# Antibody loops against a sugar ABC transporter ATPase

The surface under review spans a short helix, neighbouring strands and exposed loops of a sugar ABC transporter ATPase from Burkholderiaceae. The sequence may represent one domain of that protein, and the binder is an antibody Fv. All structures and binding effects here are predictions, and none has been measured.

Target: MKKLLLLAPAALALAACGSSGPTRDASQPLVYVTSQRTASYITECLESRLSRVQASSVGGSTELAVGSGSDTAYFVTLTPVSAGAVIKVMRPANAPDDPPEPEMRFDIARCAT

Starting Fv: VH: EVQLQQSGTVLARPGTSVKMSCKASGYTRTISRSHWVKQRPGQGLEWIGSIFPDKGNTNYKQKFKGKAKLTAVTSASTAYMEVNSLTNEDSAVYYCTRKYFDENPMYWGQGTLVTVSA VL: DIQMTQTTSSLSASLGDRVTIGCRASQDINDYLNWYQQKPDGAVRLLIYYASKLYSGVPSRFSGSGSGTHFSLTISNLEQEDIGTYFCHQYISIVTTFGSGTKLEIK

The two are predicted to dock like this:
């Protein structure tokens, strides 16, 4: 397993360019669940509960950048499936803890049900 | 029943701006984002953008970034759209729409006609 | 952005006919598609949501089908009040888009 390596020093200087594979621990999602809610519903729900959400379209998925001020704490990817959406939450390396991880998990769960 | 009342017809000159309004009434639950849709004469419906009133979050179709500005006054249940630097291409009917959080259909306003002519 | 294509821009039919209006998405949108009717006076109403579900108060002669990238709206037993323009609308993305519309006229 490269430190992925390591590359660029490090791994993820490259992944910051938008899609390089990071190290295993940095690439593990915080949340990975399926919801019967649509991506659009989950987006609006999270926008109503969280203070800083920037939504964008990436292919057929919706990506939400969640953060405090200009720093992104979480990326939420909502991928539509036939009975709702798959929710994947990634936490960037060195991300601020705002909102705190327990709050983020609660809001995801609330908007997924 | 949710009702959306939009402001009246605007006759404008090129290079000016127009600000139109959409007042919502009759809702019993939290209403989600206000959306705005453009329709040029004989053309289809084109989504402009949306705003979440309480937070002020906006999303725009790329071509309307910098061209349209969405704002809202929650206490007046009113959303606004300003279109700047008007040209003949901005002559259109502009609709506002809103919905409850579920995936139920949007409620539509009656439209605001904007005509830009020299 | 996801492009929504309605190849037929206008359609003429007779009272009592069955008409079918097509819509194609540039990428997989699952079932996140609505059909709207715009009357000649400009009023817009929802007919079908989630590709195939009939909205409350809409006559059952309207039906929707399809999934993924290909969708259809069918109007059976065409009536005079069905004159108007029909739009498909994807809402899978926060940047939503409409088809160009299909104008329905009665001969």
């Amino acid at each position: 397993m490269k430190k992925l390596l390591l590359l660029a020093p490090a791994a993820l200087a490259l992944a910051a360019c938008g899609s390089s594979g990071p190290t295993r621990d940095a690439s593990q999602p915080l949340v990975y669940v399926t919801s019967q809610r649509t991506a659009s519903y989950i987006t609006e729900c999270l926008e109503s509960r969280l203070s800083r959400v920037q939504a964008s379209s990436v292919g057929g998925s919706t990506e939400l950048a969640v953060g405090s001020g200009s720093d992104t704490a979480y990326f939420v990817t909502l991928t539509p499936v036939s009975a709702g959406a798959v929710i994947k939450v990634m936490r960037p390396a060195n991300a601020p803890d705002d909102p705190p991880e327990p709050e983020m998990r609660f809001d995801i769960a609330r908007c997924a049900t | 029943e949710v009702q959306l009342q939009q402001s009246g017809t605007v006759l404008a000159r090129p290079g000016t701006s127009v600000k139109m309004s959409c007042k919502a009434s009759g809702y019993t639950r939290t209403i989600s984002r206000s959306h705005w849709v453009k329709q040029r004469p004989g053309q289809g419906l084109e989504w402009i953008g949306s705003i979440f009133p309480d937070k002020g979050n906006t999303n725009y179709k790329q071509k309307f970034k910098g061209k349209a500005k969405l704002t809202a006054v929650t206490s007046a249940s009113t959303a606004y759209m300003e279109v700047n630097s008007l040209t003949n291409e901005d002559s259109a009917v502009y609709y506002c729409t809103r919905k409850y959080f579920d995936e139920n259909p949007m409620y539509w306003g009656q439209g605001t006609l904007v005509t830009v002519s020299a | 952005d996801i492009q929504m294509t309605q190849t037929t821009s206008s359609l003429s039919a007779s009272l009592g006919d069955r008409v079918t209006i097509g819509c194609r998405a540039s990428q997989d949108i699952n079932d996140y598609l609505n059909w709207y009717q715009q009357k000649p006076d400009g009023a817009v109403r929802l007919l079908i949501y989630y590709a195939s579900k009939l909205y409350s108060g809409v006559p059952s002669r309207f039906s929707g089908s399809g999934s993924g990238t290909h969708f259809s709206l069918t109007i059976s037993n065409l009536e005079q009040e069905d004159i108007g323009t029909y739009f498909c609308h994807q809402y899978i993305s926060i940047v939503t888009t409409f088809g160009s519309g299909t104008k329905l006229e009665i001969k």

Numbering is sequential along each chain, not by an antibody scheme. Each round applies its swaps to the reference, the best design so far.

## Round 1

Light-chain p.Asn30Ser/p.Ile92Leu shortens a polar residue in CDR-L1 and shifts a hydrophobic branch in CDR-L3. The starting Fv has no reliable placement on the target, so neither residue has assignable contacts. Predicted binding is weaker. The variant is also unplaced, leaving the cause unknown.

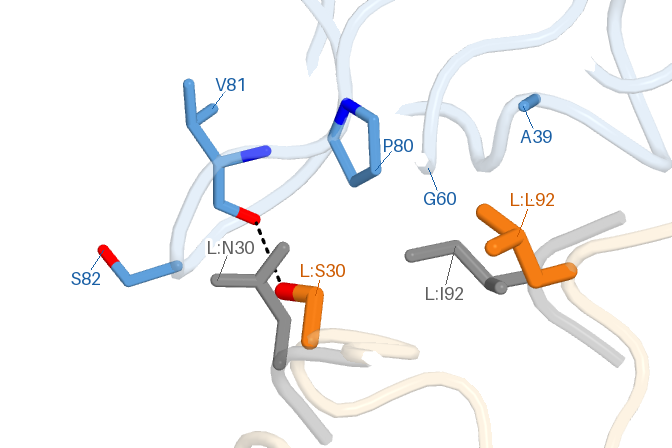
Light-chain p.Asn30Ser/p.Ile92Leu near target Pro80, Val81 and Ser82, with old side chains gray, new ones orange and target residues blue. The close-ups each come from a single predicted structure, whose polar contacts are dashed; only those that persist from model to model count as bonds in the text.

## Round 2

Light-chain p.Asp31Asn/p.Ile92Pro removes a charge from CDR-L1 and constrains the CDR-L3 backbone, at positions with no known partners. Predicted binding is about the same. Placement remains uncertain, and neither swap is kept.

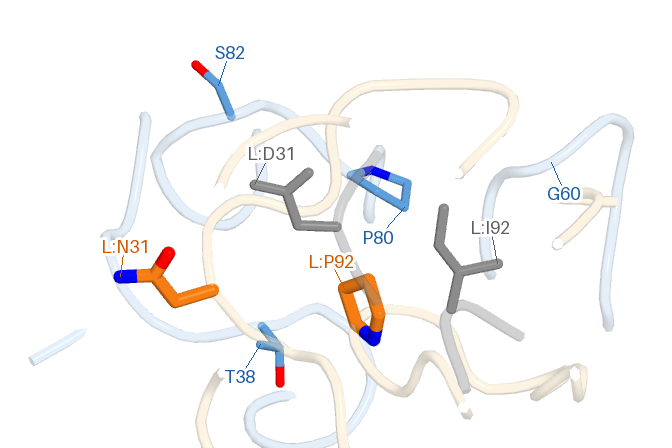
Light-chain p.Asp31Asn/p.Ile92Pro with target Thr38, Gly60, Pro80 and Ser82.

## Round 3

Heavy-chain p.Asn57Ile replaces a CDR-H2 amide, its contacts undefined, with a hydrocarbon. The variant is less likely to bind, by the model. Lost hydrogen-bonding capacity may matter, but there is no dependable structure to show it.

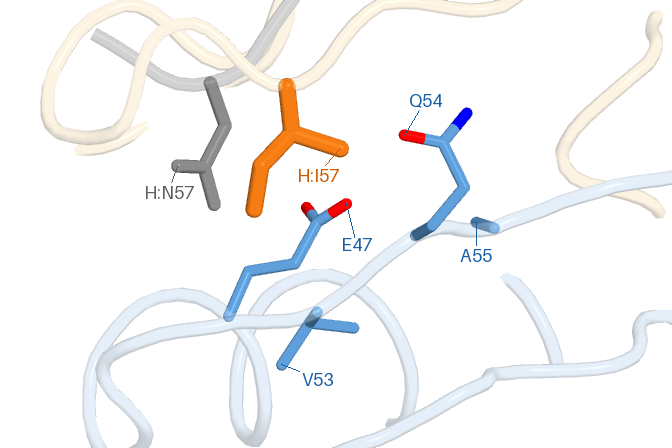
Heavy-chain p.Asn57Ile beside target Glu47, Val53 and Ala55.

## Round 4

Heavy-chain p.Lys55Asn/light-chain p.Ile92Leu neutralizes a CDR-H2 charge and repeats the CDR-L3 leucine, again without established contacts. This is expected to be a weaker binder. Its position is unresolved, and although both leucine variants fare worse, neither isolates that swap.

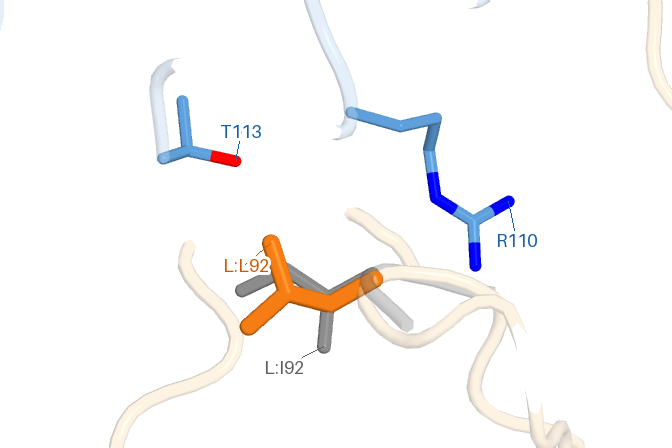
Light-chain p.Ile92Leu near target Arg110 and Thr113, with the old binder laid onto the new pose.

## Round 5

Heavy-chain p.Arg33Leu/light-chain p.Asn30Gly removes a positive charge from CDR-H1 and a side chain from CDR-L1, neither with a defined partner. Binding is predicted to weaken. No credible complex emerges to explain why.

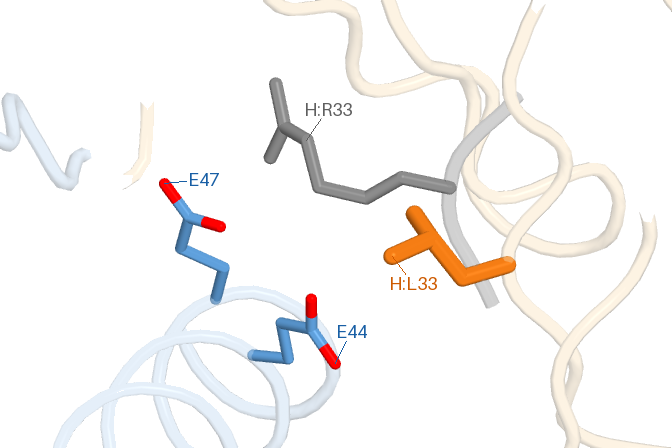
Heavy-chain p.Arg33Leu with target Glu44 and Glu47.

## Round 6

Heavy-chain p.Lys99Tyr puts an aromatic ring in place of a flexible CDR-H3 cation whose contacts are unknown. The model makes this variant less likely to bind. The charge may be useful, though the docking is too uncertain to say.

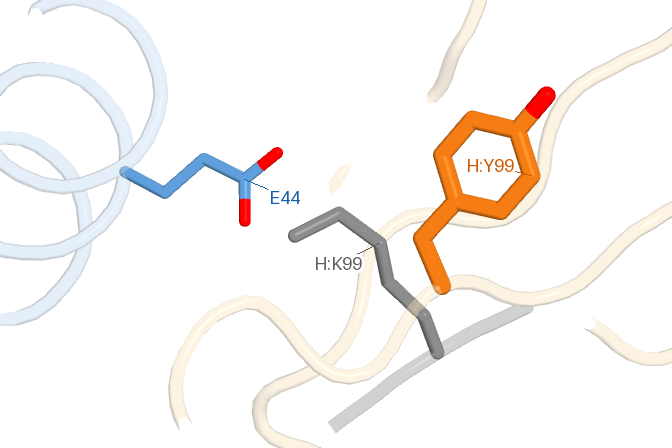
Heavy-chain p.Lys99Tyr beside target Glu44.

## Round 7

Light-chain p.Ser93Thr adds a methyl group to a CDR-L3 residue with no assigned partner. Predicted binding is stronger, and this design becomes the reference.

The Fv now has a defined placement, in which light-chain Thr93 hydrogen-bonds to target Ser57 and rests against target Gly60 and Ser61. Threonine keeps the hydroxyl, and its branch plausibly steadies the loop while fitting a surface made of small residues.

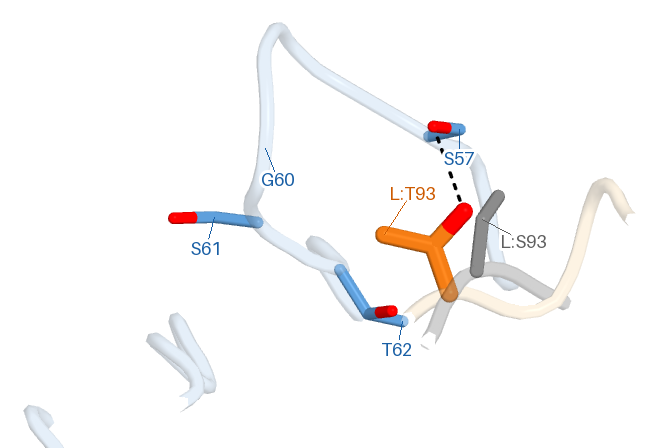
Light-chain p.Ser93Thr with target Ser57, Gly60, Ser61 and Thr62.

## Round 8

Light-chain p.Thr93Arg introduces a long, charged side chain where threonine meets target Ser57, Gly60 and Ser61. The result is expected to be a far weaker binder. The Fv loses its defined placement, probably because arginine cannot reproduce the compact fit. Threonine stays.

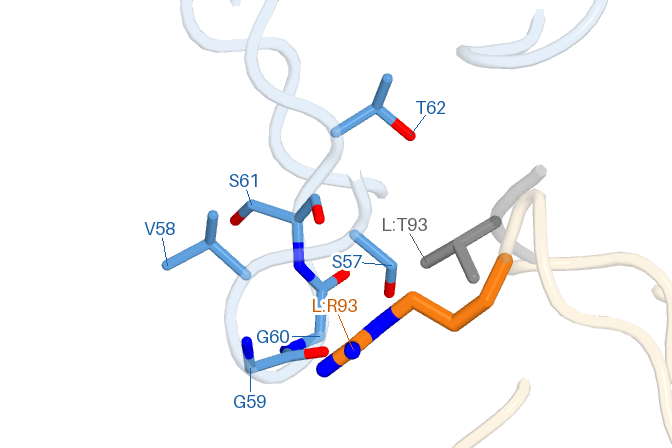
Light-chain p.Thr93Arg laid onto the earlier pose, beside target Ser57 through Thr62.

## Round 9

Light-chain p.Asn30Tyr/p.Asp31Glu enlarges adjacent CDR-L1 residues. The asparagine hydrogen-bonds to the backbone of target Val81, while the aspartate has no consistent contact. By the model, the variant is more likely to bind, and both swaps enter the reference.

Light-chain Tyr30 lies across target Pro80, Val81 and Ser82, and light-chain Glu31 hydrogen-bonds to that serine. Light-chain Tyr32 and Tyr50 gain hydrogen bonds to the target backbone at Val81 and Ala83, respectively. A broad ring and a longer acid may both suit this loop, but their contributions cannot be separated.

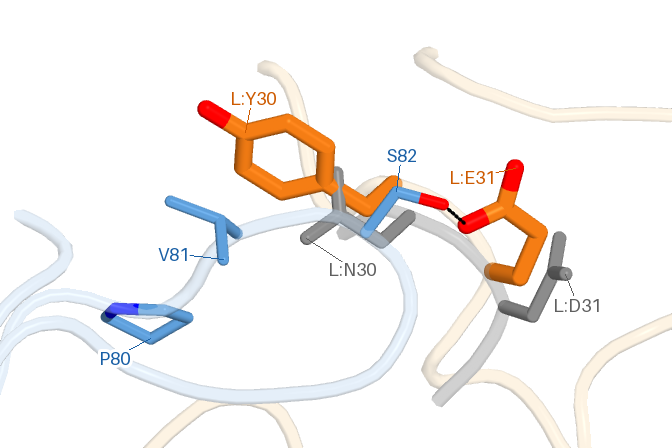
Light-chain p.Asn30Tyr/p.Asp31Glu against target Pro80, Val81 and Ser82.

## Round 10

Heavy-chain p.Phe101Ile/light-chain p.Ile94Val trims hydrophobic side chains. The CDR-H3 phenylalanine touches target Tyr41 and Glu44, and the CDR-L3 isoleucine touches target Thr43, Ala55 and Ser56. Predicted binding hardly moves, so the reference stands.

Heavy-chain Ile101 retains only target Glu44, while light-chain Val94 trades target Thr43 for Thr62. Heavy-chain Lys99 gains a salt bridge to target Glu44, and heavy-chain Asn57 loses its hydrogen bond to target Glu47. The changes may offset each other.

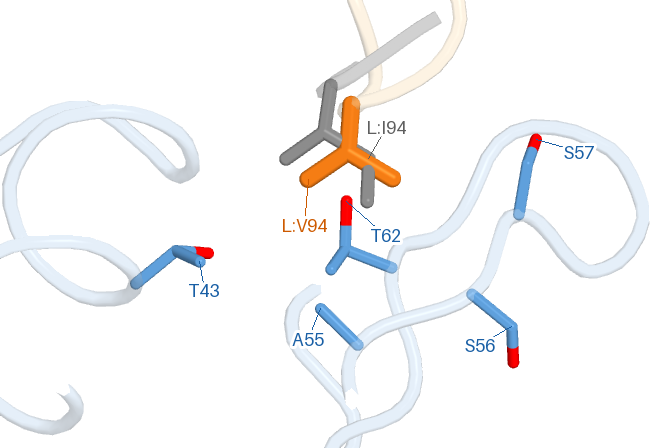
Light-chain p.Ile94Val among target Thr43, Ala55, Ser56 and Thr62.

## Round 11

Heavy-chain p.Lys55Tyr/p.Glu103Leu replaces opposite charges with neutral bulk. The CDR-H2 lysine grazes target Glu47, Ser48, Leu50 and Ser51, and the CDR-H3 glutamate sits against target Thr38 and hydrogen-bonds to it. Predicted binding is far weaker. The Fv can no longer be placed reliably. Crowding by tyrosine or loss of the glutamate's polar contact could be responsible.

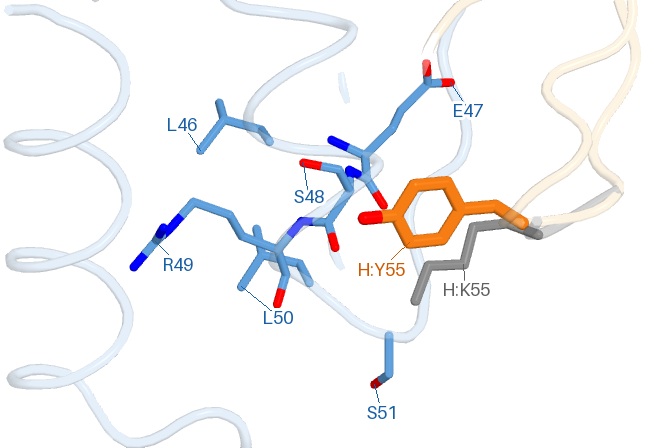
Heavy-chain p.Lys55Tyr laid onto the earlier pose, near target Leu46 through Ser51.

## Round 12

Heavy-chain p.Glu103Ile/light-chain p.Tyr30Trp changes the partner of target Thr38 and enlarges the ring over target Pro80, Val81 and Ser82. This design is less likely to bind, by the model.

Tryptophan keeps the loop contacts and adds a hydrogen bond to the backbone of target Pro80, but the isoleucine finds no lasting partner. Heavy-chain Phe101 leaves target Tyr41 and Glu44, and light-chain Ile94 leaves target Thr43. Heavy-chain Arg33, Lys55 and Lys99 gain contacts with target Glu44, Ser48 and Ser40, respectively. Disturbed packing along the helix may outweigh those gains, though neither swap is isolated.

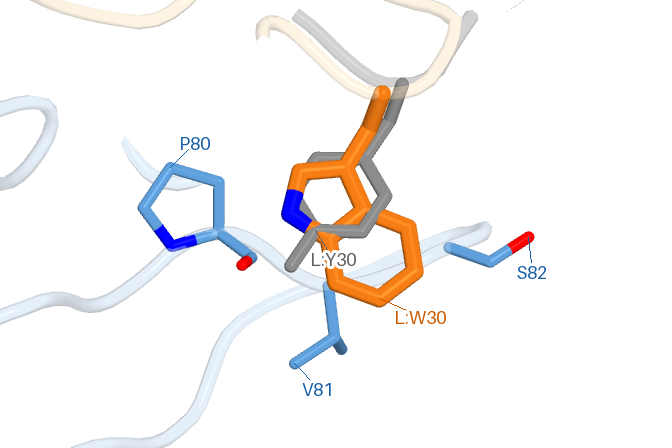
Light-chain p.Tyr30Trp over target Pro80, Val81 and Ser82.

## Round 13

Heavy-chain p.Arg33Lys changes the CDR-H1 residue that forms a salt bridge with target Glu47. The variant is expected to bind about equally well and is not carried forward.

Lysine preserves the bridge, suggesting that charge matters more here than arginine's shape. Heavy-chain Ser32 and Lys99 gain polar contacts with target Glu44, while heavy-chain Asn59 loses its hydrogen bond to the backbone of target Ala55 and light-chain Ile94 loses target Thr43.

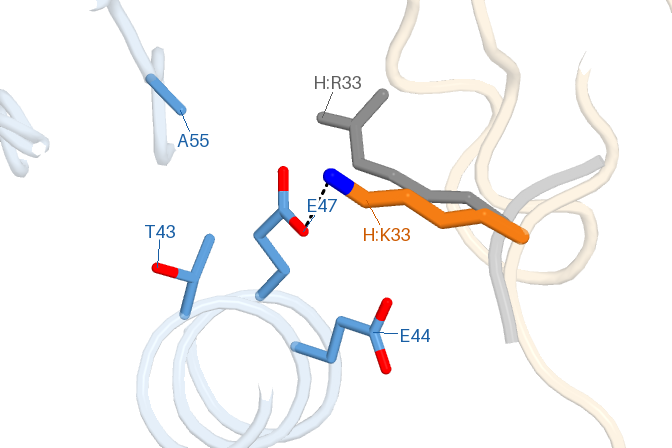
Heavy-chain p.Arg33Lys with target Thr43, Glu44, Glu47 and Ala55.

## Round 14

Light-chain p.Tyr32Asp/p.Thr93Ile alters CDR-L1 and CDR-L3. The tyrosine lies against target Thr38 and Pro80 and hydrogen-bonds to the target backbone at Val81 and Gly84. The threonine bonds to target Ser57 beside Gly60 and Ser61. The model finds this variant far less likely to bind.

Aspartate only brushes target Thr38, and isoleucine keeps threonine's neighbours without the hydrogen bond. Light-chain Glu31 and Tyr50 and heavy-chain Asn57 also lose hydrogen bonds. New links from heavy-chain Lys99 to target Glu44 and from the light-chain Val95 backbone to target Ser57 apparently cannot compensate.

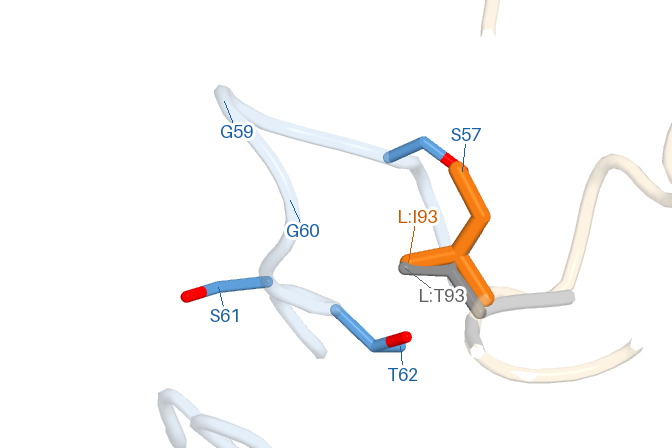
Light-chain p.Thr93Ile beside target Ser57, Gly60 and Ser61.

## Round 15

Light-chain p.Tyr32Ile changes only the residue spanning target Thr38, Pro80, Val81 and Gly84. Weaker binding is predicted.

Isoleucine makes no persistent contact, and light-chain Tyr50 loses its bond to target Ala83, although heavy-chain Lys99 gains the bridge to target Glu44. Neither an acid nor a short hydrocarbon reproduces tyrosine's contacts, so its reach, ring and hydroxyl probably work together.

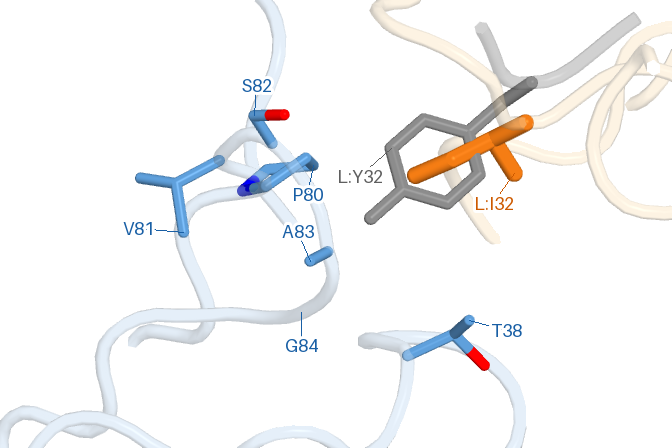
Light-chain p.Tyr32Ile with target Thr38 and Pro80 through Gly84.

## Round 16

Heavy-chain p.Phe52Leu/light-chain p.Tyr30Phe shrinks a CDR-H2 residue touching target Glu47 and Ser48, and removes the hydroxyl from the ring over target Pro80, Val81 and Ser82. The design is expected to be a stronger binder and becomes the reference.

Light-chain Phe30 covers the same residues, so the hydroxyl appears dispensable. Heavy-chain Leu52 retains target Glu47. Target Glu44 gains a hydrogen bond from heavy-chain Ser32 and a salt bridge from heavy-chain Lys99, while heavy-chain Asn59 releases target Ala55. Leucine may let the helix seat better, but similar shifts bring no gain in round 13, and either swap could be responsible.

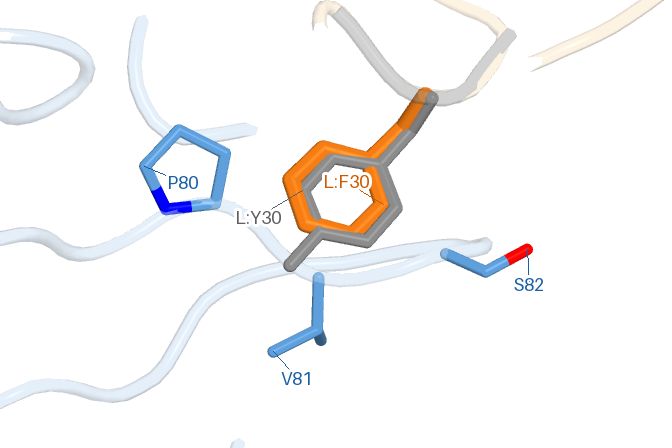
Light-chain p.Tyr30Phe against target Pro80, Val81 and Ser82.

## Round 17

Heavy-chain p.Arg33Pro/light-chain p.Tyr50Phe alters CDR-H1 and CDR-L2. The arginine bridges to target Glu47 and lies against target Glu44, bonding to it through its own backbone. The tyrosine hydrogen-bonds to the backbone of target Ala83. Predicted binding is much weaker, and the reference is retained.

No trustworthy placement remains. Proline lacks both the charge and the backbone NH, and phenylalanine lacks the hydroxyl, so either swap could undermine the interface.

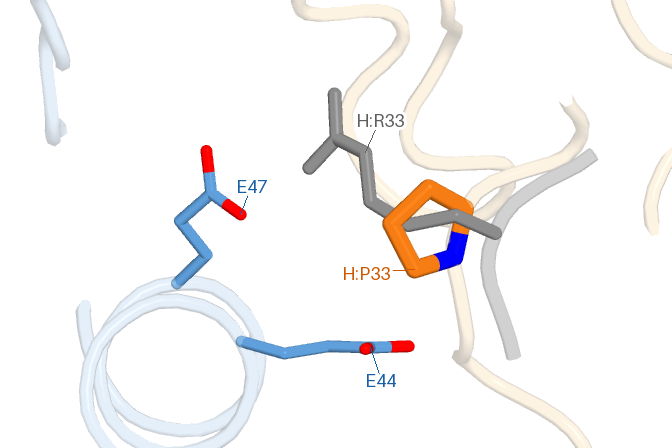
Heavy-chain p.Arg33Pro laid onto the earlier pose, beside target Glu44 and Glu47.

## The resulting design

The best design comes from round 16 and carries heavy-chain p.Phe52Leu and light-chain p.Asn30Phe/p.Asp31Glu/p.Ser93Thr. Its predicted binding is far stronger than the starting Fv's, with moderate confidence in the modelled interface.

Final Fv: VH: EVQLQQSGTVLARPGTSVKMSCKASGYTRTISRSHWVKQRPGQGLEWIGSILPDKGNTNYKQKFKGKAKLTAVTSASTAYMEVNSLTNEDSAVYYCTRKYFDENPMYWGQGTLVTVSA VL: DIQMTQTTSSLSASLGDRVTIGCRASQDIFEYLNWYQQKPDGAVRLLIYYASKLYSGVPSRFSGSGSGTHFSLTISNLEQEDIGTYFCHQYITIVTTFGSGTKLEIK

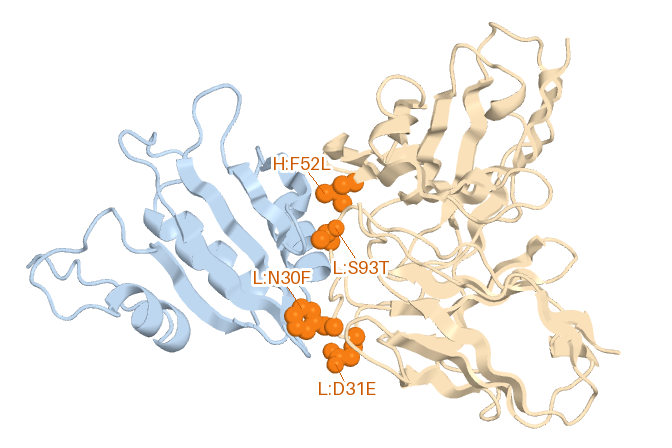
The final complex, with the target pale blue, the binder pale orange and side chains that differ from the start as orange spheres.

## What this target wants

At the target loop from Pro80 to Gly84, the predictions favor aromatic packing combined with hydrogen bonds. Light-chain Phe30 supplies a flat face, light-chain Glu31 reaches target Ser82, and light-chain Tyr32 and Tyr50 engage the backbone. Of these, Tyr32 alone is supported by a single swap.

Around target Ser57, they favor a compact hydroxyl-bearing residue, specifically light-chain Thr93, flanked by hydrophobic light-chain Ile92, Ile94 and Val95.

At target Glu44 and Glu47, they favor positive charge at heavy-chain positions 33 and 99, with arginine or lysine acceptable at 33. Heavy-chain Ser32 and Asn57 add hydrogen bonds, while heavy-chain Leu52, Lys55 and Phe101 cover the helix.

The predictions argue against light-chain Arg93 or Ile32 and heavy-chain Ile57 or Tyr99. Removing charge at heavy-chain positions 33, 55 or 103 also looks unfavorable, although that evidence comes entirely from paired swaps.